Binding an Anti-Sigma Factor Antagonist with an Antibody Fv

This site on the anti-sigma factor antagonist poses a mixed chemical problem: exposed isoleucines share a helical stretch with charged and polar side chains. A binder has to cover the greasy surface while offering partners to the polar groups it takes out of water. Every structure and effect here comes from comparing computed models, and none is measured.

The target sequence: MKIKEKIVDHIAVLTLSGKMMGGPETTALHDHIKGLIQDGIKKVVIDLGEVKWMNSSGMGVLMACMTTLSNEGGKLVLARVSEKVNSLLIITQLIKVFETYETVDRAVAALKE

The starting antibody: VH: QVQLQESGPGLVKPSETLSLTCTVSGFLDEDYEYHWVRQAPGKGLEWLGVIIVDGLSNYNTPFTSRLTISVDTSKNQFSLKLSSVTAADTAVYYCARSDLQGFDHWGQGTLVTVSS VL: EIVLTQSPDFQSVTPKEKVTITCRASQSVRNRLHWYQQKPDQSPKLLIKHASTLLSGIPSRFSGSGSGTDFTLTINSLEAEDAATYYCQQGELLPLTFGQGTKLEIK

Structure prediction before any mutation:
């Protein structure tokens, strides 16, 4: 799993690619979020459009990232969620917990408000 | 084409545990979800729960204390255990596979009767 | 829990006529609404997924429409083999739920 970062108006857009299976590369996402918080960036879009597969452990990392940001007064939203990832959100009952957007641009706009 | 087949005892005594196994042709596919659904005689369909290949499961609210769904990938099987059964648990039990929460493949169903 | 209410519960229909079955959800399910046909002593069969997508091998006389809370299954020019009970099912939220069913009989 790889992470690409882009900063837009104090909002970090993290584009993930590959598989989110809960291994060391997935755990690195949570560490990346902690780094952004230290740099004063607390509004994050996770772009899932290039994520091929995710399991329940990978979903747990997204929850940990959201909780960490929320505890610091920030916010995490998801963009470009695939049908397969959406199915996992339903099964884990996390579909009500995460804010999801069809495009990165919509997700960024939502965080500006 | 995937095929699902339920197996297990057709008669269970009250207060005991109902135990069923679903055998899936080929392999348990991590792109799909595996479900149990039941239908009491002359009644509608009732969703019981879901499991995915990594073992994550979720159950319908009335069953959370009595129901266990498990998976055995080495045998291409997933199973259901329903404890403390009563006559109200008499039904045809179906295993099913879903893609995006629609059930595209069903087993033939097996009638389980709860009777002394 | 999302409650699905079908209408009618029962309908007796002459062959070649158009049949409409409705399903109303207690809250939005977006397009995550599916339709099944169940004949006596058989497993349910998925006809339509995501409100309007007809599965391969299902006759084109079946169609589905709707989004949000109000959905319709239509059978144009009913055939004798369509005598069955029809169920809607939502896949938007757990617990997954079914409508109470609509039984179609042929006159």
């Amino acid at each position: 799993m790889k992470i690409k970062e882009k900063i837009v108006d104090h909002i970090a857009v993290l584009t993930l690619s590959g598989k989110m299976m809960g291994g060391p590369e997935t755990t690195a996402l949570h560490d990346h979020i902690k780094g952004l918080i230290q740099d004063g960036i607390k509004k994050v879009v996770i772009d899932l459009g290039e994520v091929k597969w995710m399991n329940s452990s990978g979903m747990g990392v997204l929850m940990a990232c959201m909780t960490t940001l929320s505890n610091e007064g920030g916010k995490l939203v998801l963009a470009r969620v695939s049908e397969k990832v959406n199915s996992l959100l339903i099964i884990t009952q996390l579909i009500k917990v995460f804010e999801t957007y069809e495009t990165v641009d919509r997700a960024v706009a939502a965080l500006k408000e | 084409q995937v095929q699902l087949q339920e197996s297990g005892p057709g008669l269970v005594k009250p207060s005991e545990t109902l135990s069923l196994t679903c055998t899936v042709s080929g392999f348990l596919d991590e792109d799909y979800e595996y479900h149990w659904v039941r239908q009491a005689p002359g009644k509608g369909l009732e969703w019981l729960g879901v499991i995915i290949v990594d073992g994550l499961s979720n159950y319908n609210t009335p069953f959370t204390s009595r129901l266990t769904i498990s998976v055995d990938t080495s045998k291409n099987q997933f199973s259901l255990k329903l404890s403390s059964v009563t006559a109200a648990d008499t039904a045809v039990y179906y295993c099913a596979r879903s893609d995006l929460q629609g059930f595209d493949h069903w087993g033939q169903g097996t009638l389980v009767t709860v009777s002394s | 829990e999302i409650v699905l209410t079908q209408s009618p519960d029962f309908q007796s229909v002459t062959p070649k006529e158009k049949v409409t079955i409705t399903c109303r959800a207690s809250q939005s399910v977006r397009n995550r609404l599916h339709w099944y046909q169940q004949k006596p002593d058989q497993s349910p069969k998925l006809l339509i997924k995501h409100a309007s997508t007809l599965l391969s091998g299902i006759p084109s006389r079946f169609s589905g429409s709707g989004s949000g809370t109000d959905f319709t299954l239509t059978i144009n020019s009913l055939e004798a083999e369509d005598a069955a009970t029809y169920y809607c099912q939502q896949g938007e939220l757990l617990p997954l739920t079914f409508g109470q069913g609509t039984k179609l009989e042929i006159k």

Antibody residues are marked heavy or light and numbered sequentially along each chain; all others belong to the target. At the start, heavy Glu33, heavy Val50, heavy Gln101 and light Leu94 surround target Ile91, while heavy Asp99 pairs with target Lys84 and light Arg32 with target Glu83. Each mutant is built on and compared with the working design, the best so far.

Up, down or flat: how does light E92Q affect predicted binding? Flat, and the edit is set aside. Glutamate and glutamine alike only graze target Ile90 from CDR-L3, which suggests that the charge matters little here. Elsewhere, heavy Glu33 leaves target Ser87 and replaces heavy Asp99 as the salt-bridge partner of Lys84, which also loses its packing against heavy Leu100.

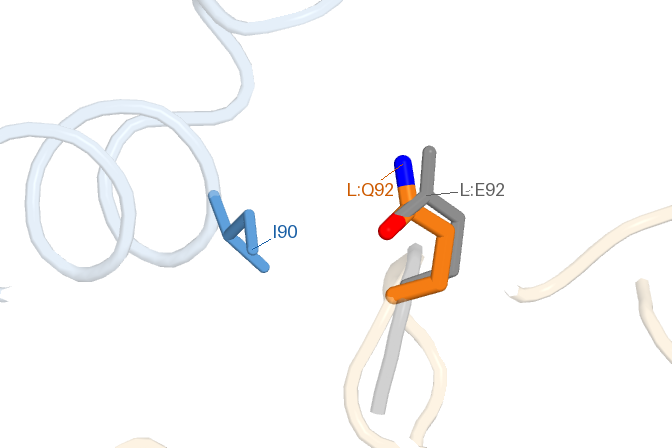
Light E92Q beside target Ile90, with the old side chain gray, the new one orange and the target blue. Each close-up shows one of several predicted models, with close polar atoms joined by dashes; the discussion ignores those that don't recur across predictions.

Would you expect heavy D31E with heavy D54H to loosen the binder's hold? Yes, the predicted hold loosens. In the working design, heavy Asp31 makes a backbone hydrogen bond to target Lys84, and heavy Asp54 bonds to the side chain and backbone of Ser56. Histidine may be a poor substitute for that compact acceptor, but the mutant cannot be placed reliably, so the cause stays open.

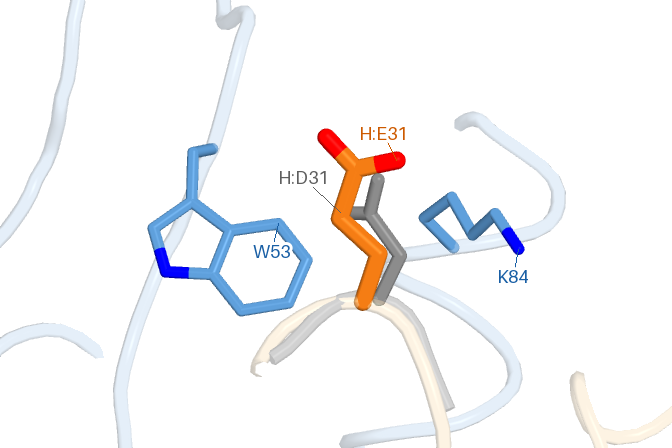
Heavy D31E near target Trp53 and Lys84, with the mutant laid onto the earlier pose.

Where does light R32H with light L94M stand in predicted binding? Behind the working design. Histidine reduces the arginine's salt bridge with target Glu83 to a hydrogen bond. Methionine keeps the leucine's contact with Ile90 and Ile91 but not Gln93, and heavy Asn58 lets go of Gln93 too. A new salt bridge from heavy Glu33 to Lys84 apparently does not compensate.

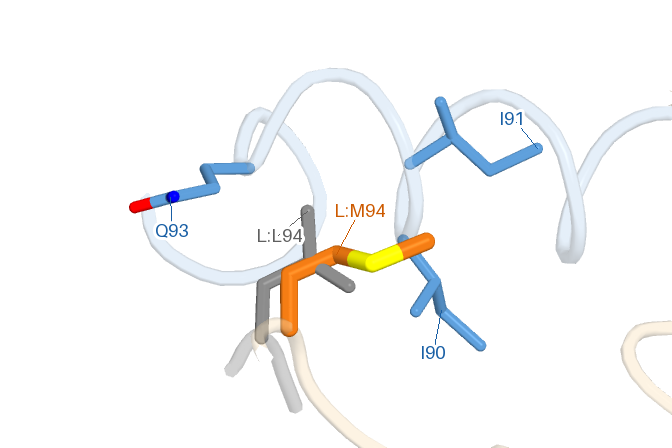
Light L94M with target Ile90, Ile91 and Gln93.

Is heavy E30D with light R32Y an upgrade or a downgrade? A predicted downgrade. Heavy Glu30 only brushes target Trp53 before it is shortened, whereas light Arg32 has a salt bridge to Glu83 that neutral tyrosine cannot form. With no dependable pose for the mutant, neither edit can be singled out.

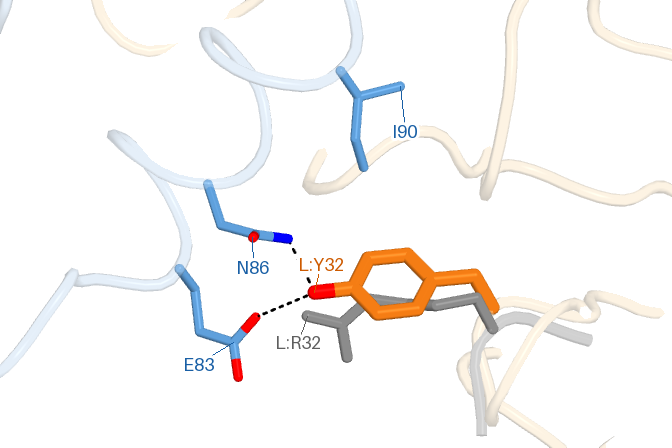
Light R32Y with target Glu83, Asn86 and Ile90.

Does predicted binding go up, go down or stay flat with heavy N58R and light R32Y? Down, by a lot. Heavy Asn58 in CDR-H2 hydrogen-bonds to target Gln93 and the backbone of Ile91. A long arginine may not fit where that short amide does, and tyrosine again removes the charge facing Glu83. The mutant's placement is too uncertain to confirm this.

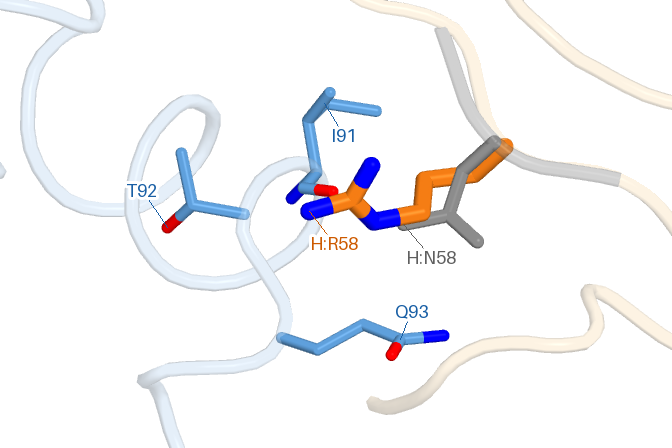
Heavy N58R with target Ile91, Thr92 and Gln93.

Should heavy D54E with light R30G loosen the hold? Yes, greatly, in the prediction. Glutamate keeps the charge of heavy Asp54 but adds a carbon, which could spoil the hydrogen bonds to target Ser56. Light Arg30 merely skims Asn86, though glycine could make its loop floppier. Both ideas are conjecture, since no clear binding arrangement emerges.

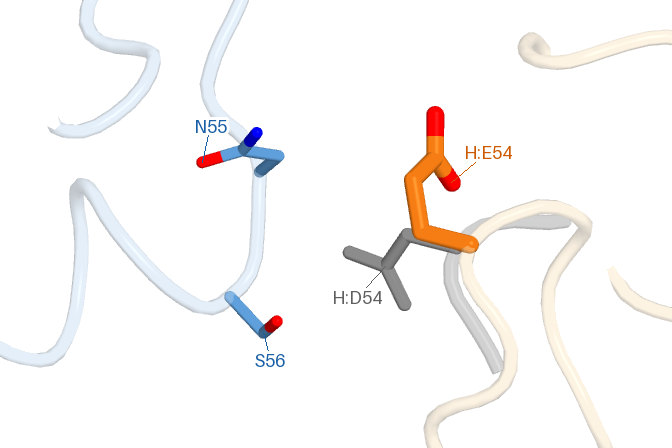
Heavy D54E near target Asn55 and Ser56, with the mutant laid onto the earlier pose.

How does heavy D54L with heavy D99S compare with the working design? It falls behind in modelled binding. Leucine cannot make the aspartate's hydrogen bonds and only grazes target Ser56 and Gly60, while serine gives up the salt bridge to Lys84. The pose shifts: heavy Glu30 finds Asn55 and Ser57, but heavy Leu56 leaves Ser56 and Thr92, and heavy Glu33 loses Ser87. One or both aspartates may help keep the antibody in register.

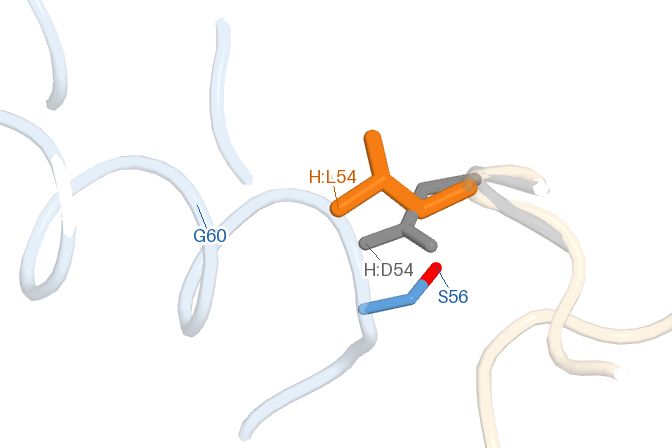
Heavy D54L near target Ser56 and Gly60, with the old binder laid onto the new pose.

For predicted binding, is heavy N58H with heavy L100V an upgrade or a downgrade? A large downgrade. A ring replaces the amide that bonds to target Ile91 and Gln93, and a shorter, beta-branched side chain replaces the leucine lying against Glu83 and Lys84. Either could disturb the fit, but there is no trustworthy pose to show how.

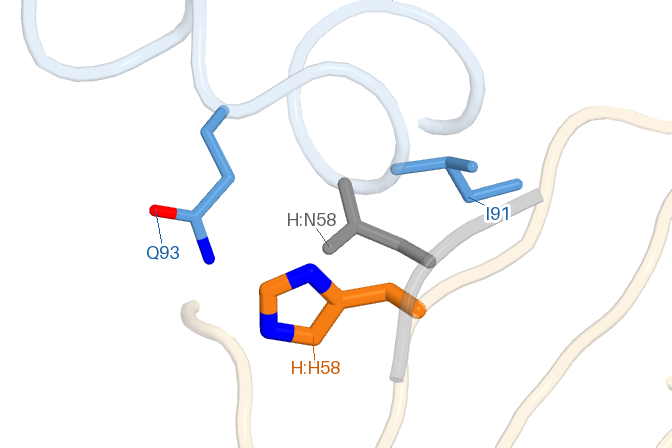
Heavy N58H with target Ile91 and Gln93.

Up, down or flat: what do heavy I52L and light E92Q do to predicted binding? Up, and both edits join the working design. Heavy Ile52 in CDR-H2 hardly reaches target Leu88 and Ile91, whereas leucine, branching farther from the backbone, settles against Ile91. Light Gln92 still only grazes Ile90, and now Ile95. Since light E92Q alone is flat, better hydrophobic packing by the leucine is the likely source of the gain.

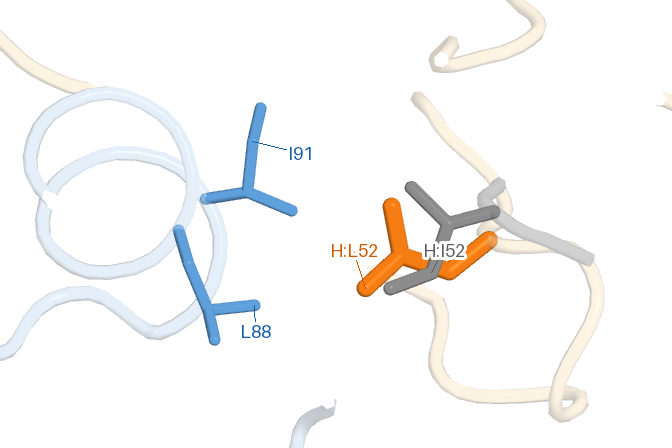
Heavy I52L with target Leu88 and Ile91.

Would you expect heavy S98A to loosen the hold? No, the predicted hold tightens, and the edit is kept. Neither serine nor alanine at this CDR-H3 position makes lasting contact with the target, so contacts do not explain the result. Removing the hydroxyl may favor a useful loop shape.

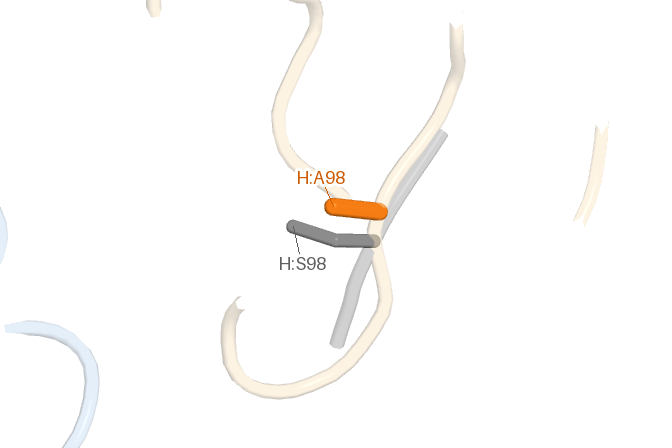
Heavy S98A, with no target residue close enough to draw.

Where does heavy L56V with heavy N58K stand against the working design? Behind it in predicted binding. Heavy Leu56 rests on target Ser56 and Thr92, but valine scarcely reaches Ser56. Lysine lies against Thr92 without the asparagine's hydrogen bonds to Ile91 and Gln93, and nearby heavy Asp54 loses its bond to the Ser56 backbone. This stretch of CDR-H2 seems sensitive to side-chain length.

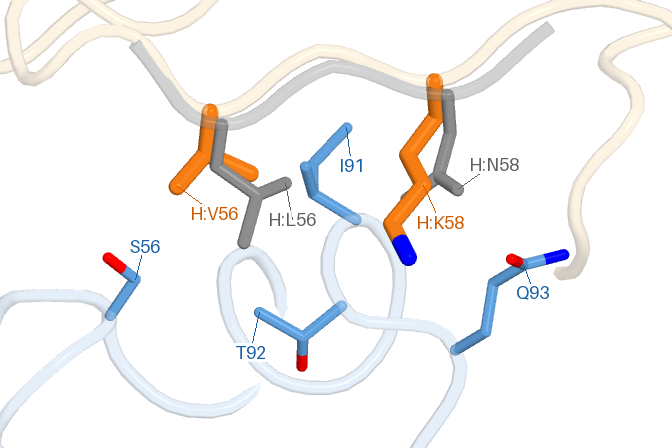
Heavy N58K and heavy L56V with target Ser56, Ile91, Thr92 and Gln93.

Is light R32P with light G91A an upgrade or a downgrade? A steep downgrade in modelled binding. Proline loses the salt bridge to target Glu83 and offers no steady contact in return; its ring may also distort CDR-L1. Light Ala91 grazes Ile90 as the glycine does, but heavy Gln101 stops packing against Ile90. The edits may both contribute.

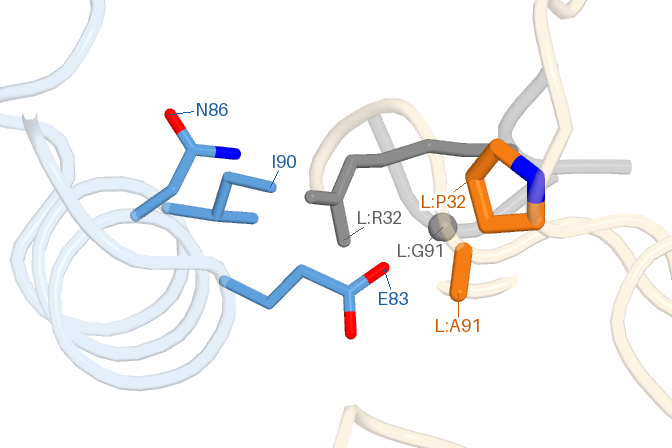
Light R32P and light G91A with target Glu83, Asn86 and Ile90.

Is predicted binding up, down or flat with heavy L100N and heavy Q101Y? Down. Asparagine trades the leucine's packing on target Glu83 and Lys84 for hydrogen bonds to Glu83 and Asn86 and contact with Ser87. Tyrosine adds bonds to the backbone of Ser87 and Ile91 but loses the glutamine's packing on Ile91. Among other shifts, heavy Leu56 replaces heavy Glu33 against Ile91, and heavy Asp54 loses the Ser56 backbone. The new hydrogen bonds may not repay the cost of shedding water and rearranging the packing.

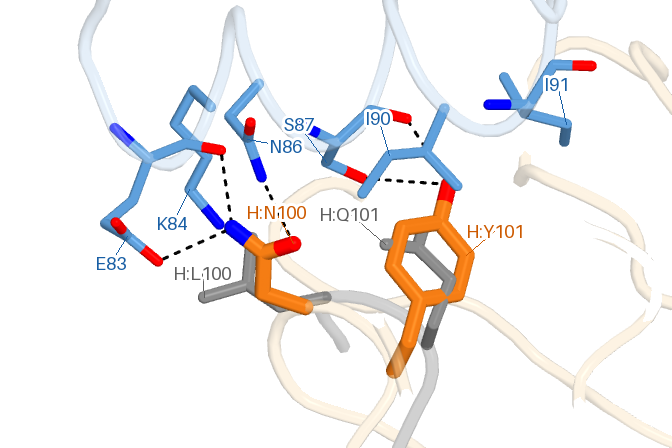
Heavy Q101Y and heavy L100N with target Glu83, Lys84, Asn86, Ser87, Ile90 and Ile91.

Would heavy Q101L loosen the hold? No, the predicted hold is about the same, and glutamine stays. Leucine covers the same target residues, Ser87, Ile90 and Ile91, without the hydrogen bond to Ser87. Heavy Glu33 also loses its bond to Ser87, and heavy Glu30 slips off Trp53. Covering the helix appears to matter more here than bonding to the serine.

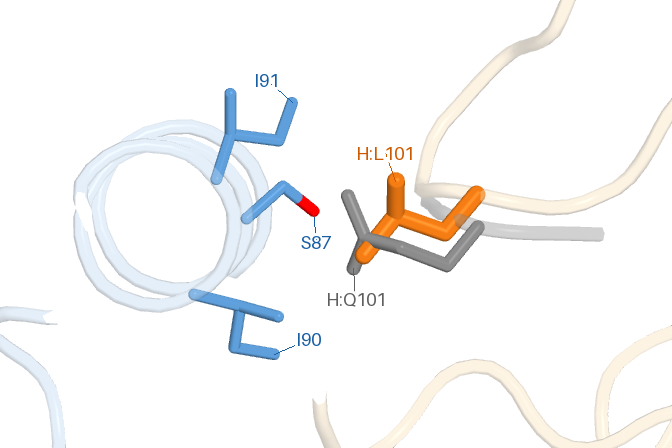
Heavy Q101L with target Ser87, Ile90 and Ile91.

Where does heavy G102A with light R30N stand in predicted binding? Ahead of the working design, so both edits are carried forward. Neither position touches the target steadily, before or after, which leaves the gain unexplained by contacts. Alanine might stiffen CDR-H3, or removing a peripheral positive charge might help; this mutant cannot separate the two.

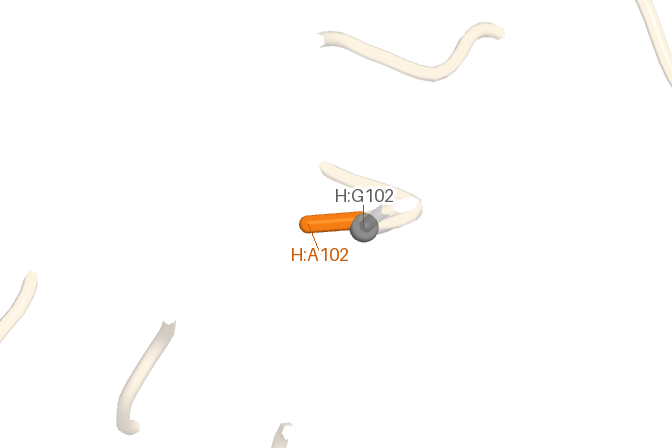
Heavy G102A, with no target residue near enough to show.

Is heavy Q101V with light R32Y an upgrade or a downgrade? Neither: it is a predicted sideways move and is not adopted. Valine retains the packing on target Ser87, Ile90 and Ile91, though Ser87 loses its hydrogen bonds to this position and to heavy Glu33. Tyrosine exchanges the Glu83 salt bridge for a hydrogen bond to Asn86 and packing on Ile90. The bridge thus seems replaceable, at least in this combination.

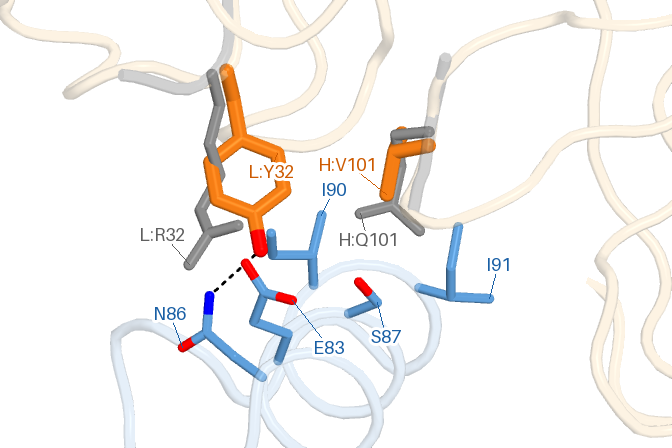
Heavy Q101V and light R32Y with target Glu83, Asn86, Ser87, Ile90 and Ile91.

Up, down or flat: how do heavy L100Y and light R32Y affect predicted binding? Down. Light Tyr32 again trades target Glu83 for Asn86 and Ile90. Heavy Tyr100 keeps the leucine's contact with Glu83 and Lys84 and adds Ser87, but neighboring heavy Asp99 loses its salt bridge to Lys84. The bulky ring may disturb that pair, or giving up charge pairing at both Glu83 and Lys84 may cost too much.

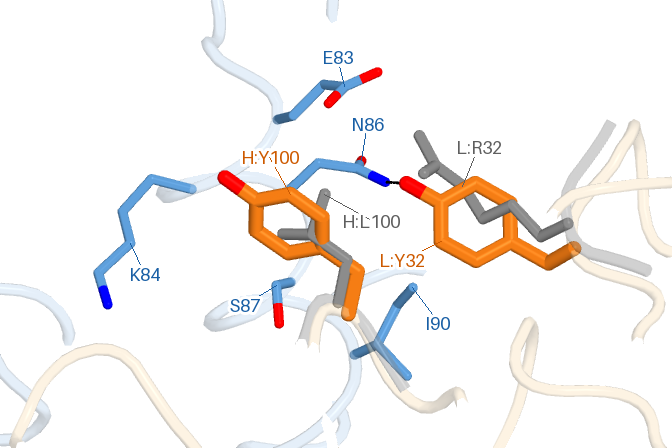
Heavy L100Y and light R32Y with target Glu83, Lys84, Asn86, Ser87 and Ile90.

The best design overall carries heavy I52L, S98A and G102A with light R30N and E92Q. Its interface is modelled with confidence, and it is predicted to bind far better than the start.

Its sequence: VH: QVQLQESGPGLVKPSETLSLTCTVSGFLDEDYEYHWVRQAPGKGLEWLGVILVDGLSNYNTPFTSRLTISVDTSKNQFSLKLSSVTAADTAVYYCARADLQAFDHWGQGTLVTVSS VL: EIVLTQSPDFQSVTPKEKVTITCRASQSVNNRLHWYQQKPDQSPKLLIKHASTLLSGIPSRFSGSGSGTDFTLTINSLEAEDAATYYCQQGQLLPLTFGQGTKLEIK

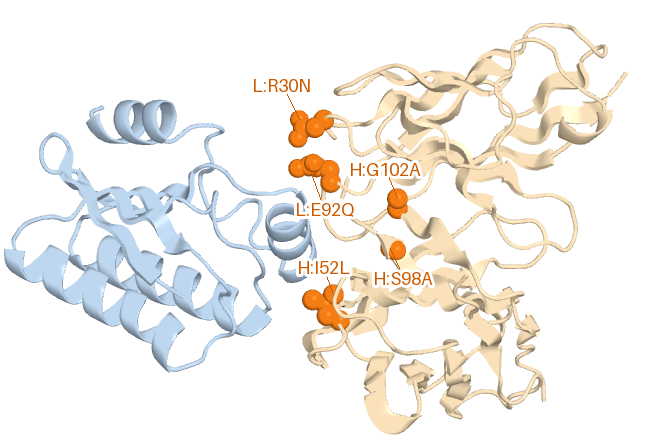
The whole final complex, with the target pale blue, the binder pale orange and the side chains that differ from the start as orange spheres.

The predictions favor close nonpolar cover over target Ile90 and Ile91, supplied by heavy Val50, heavy Leu52 and light Leu94 with help from heavy Glu33. Heavy position 101 should lie against the same patch, where glutamine and leucine serve about equally. Away from direct contact, they favor alanine at heavy 98, and heavy Ala102 together with light Asn30.

Around that core, they favor short hydrogen-bonding side chains: heavy Asp54 for target Ser56, and heavy Asn58 for Gln93 and the Ile91 backbone. Leucines suit heavy 56 and 100, and heavy Asp99 answers the charge of Lys84. Light 32 can pair with Glu83 as arginine, while tyrosine holds level only alongside heavy Val101. Although the evidence comes from paired edits, the predictions argue against larger residues at heavy 54 and 58, a shorter one at heavy 56, replacing heavy Leu100, and proline at light 32.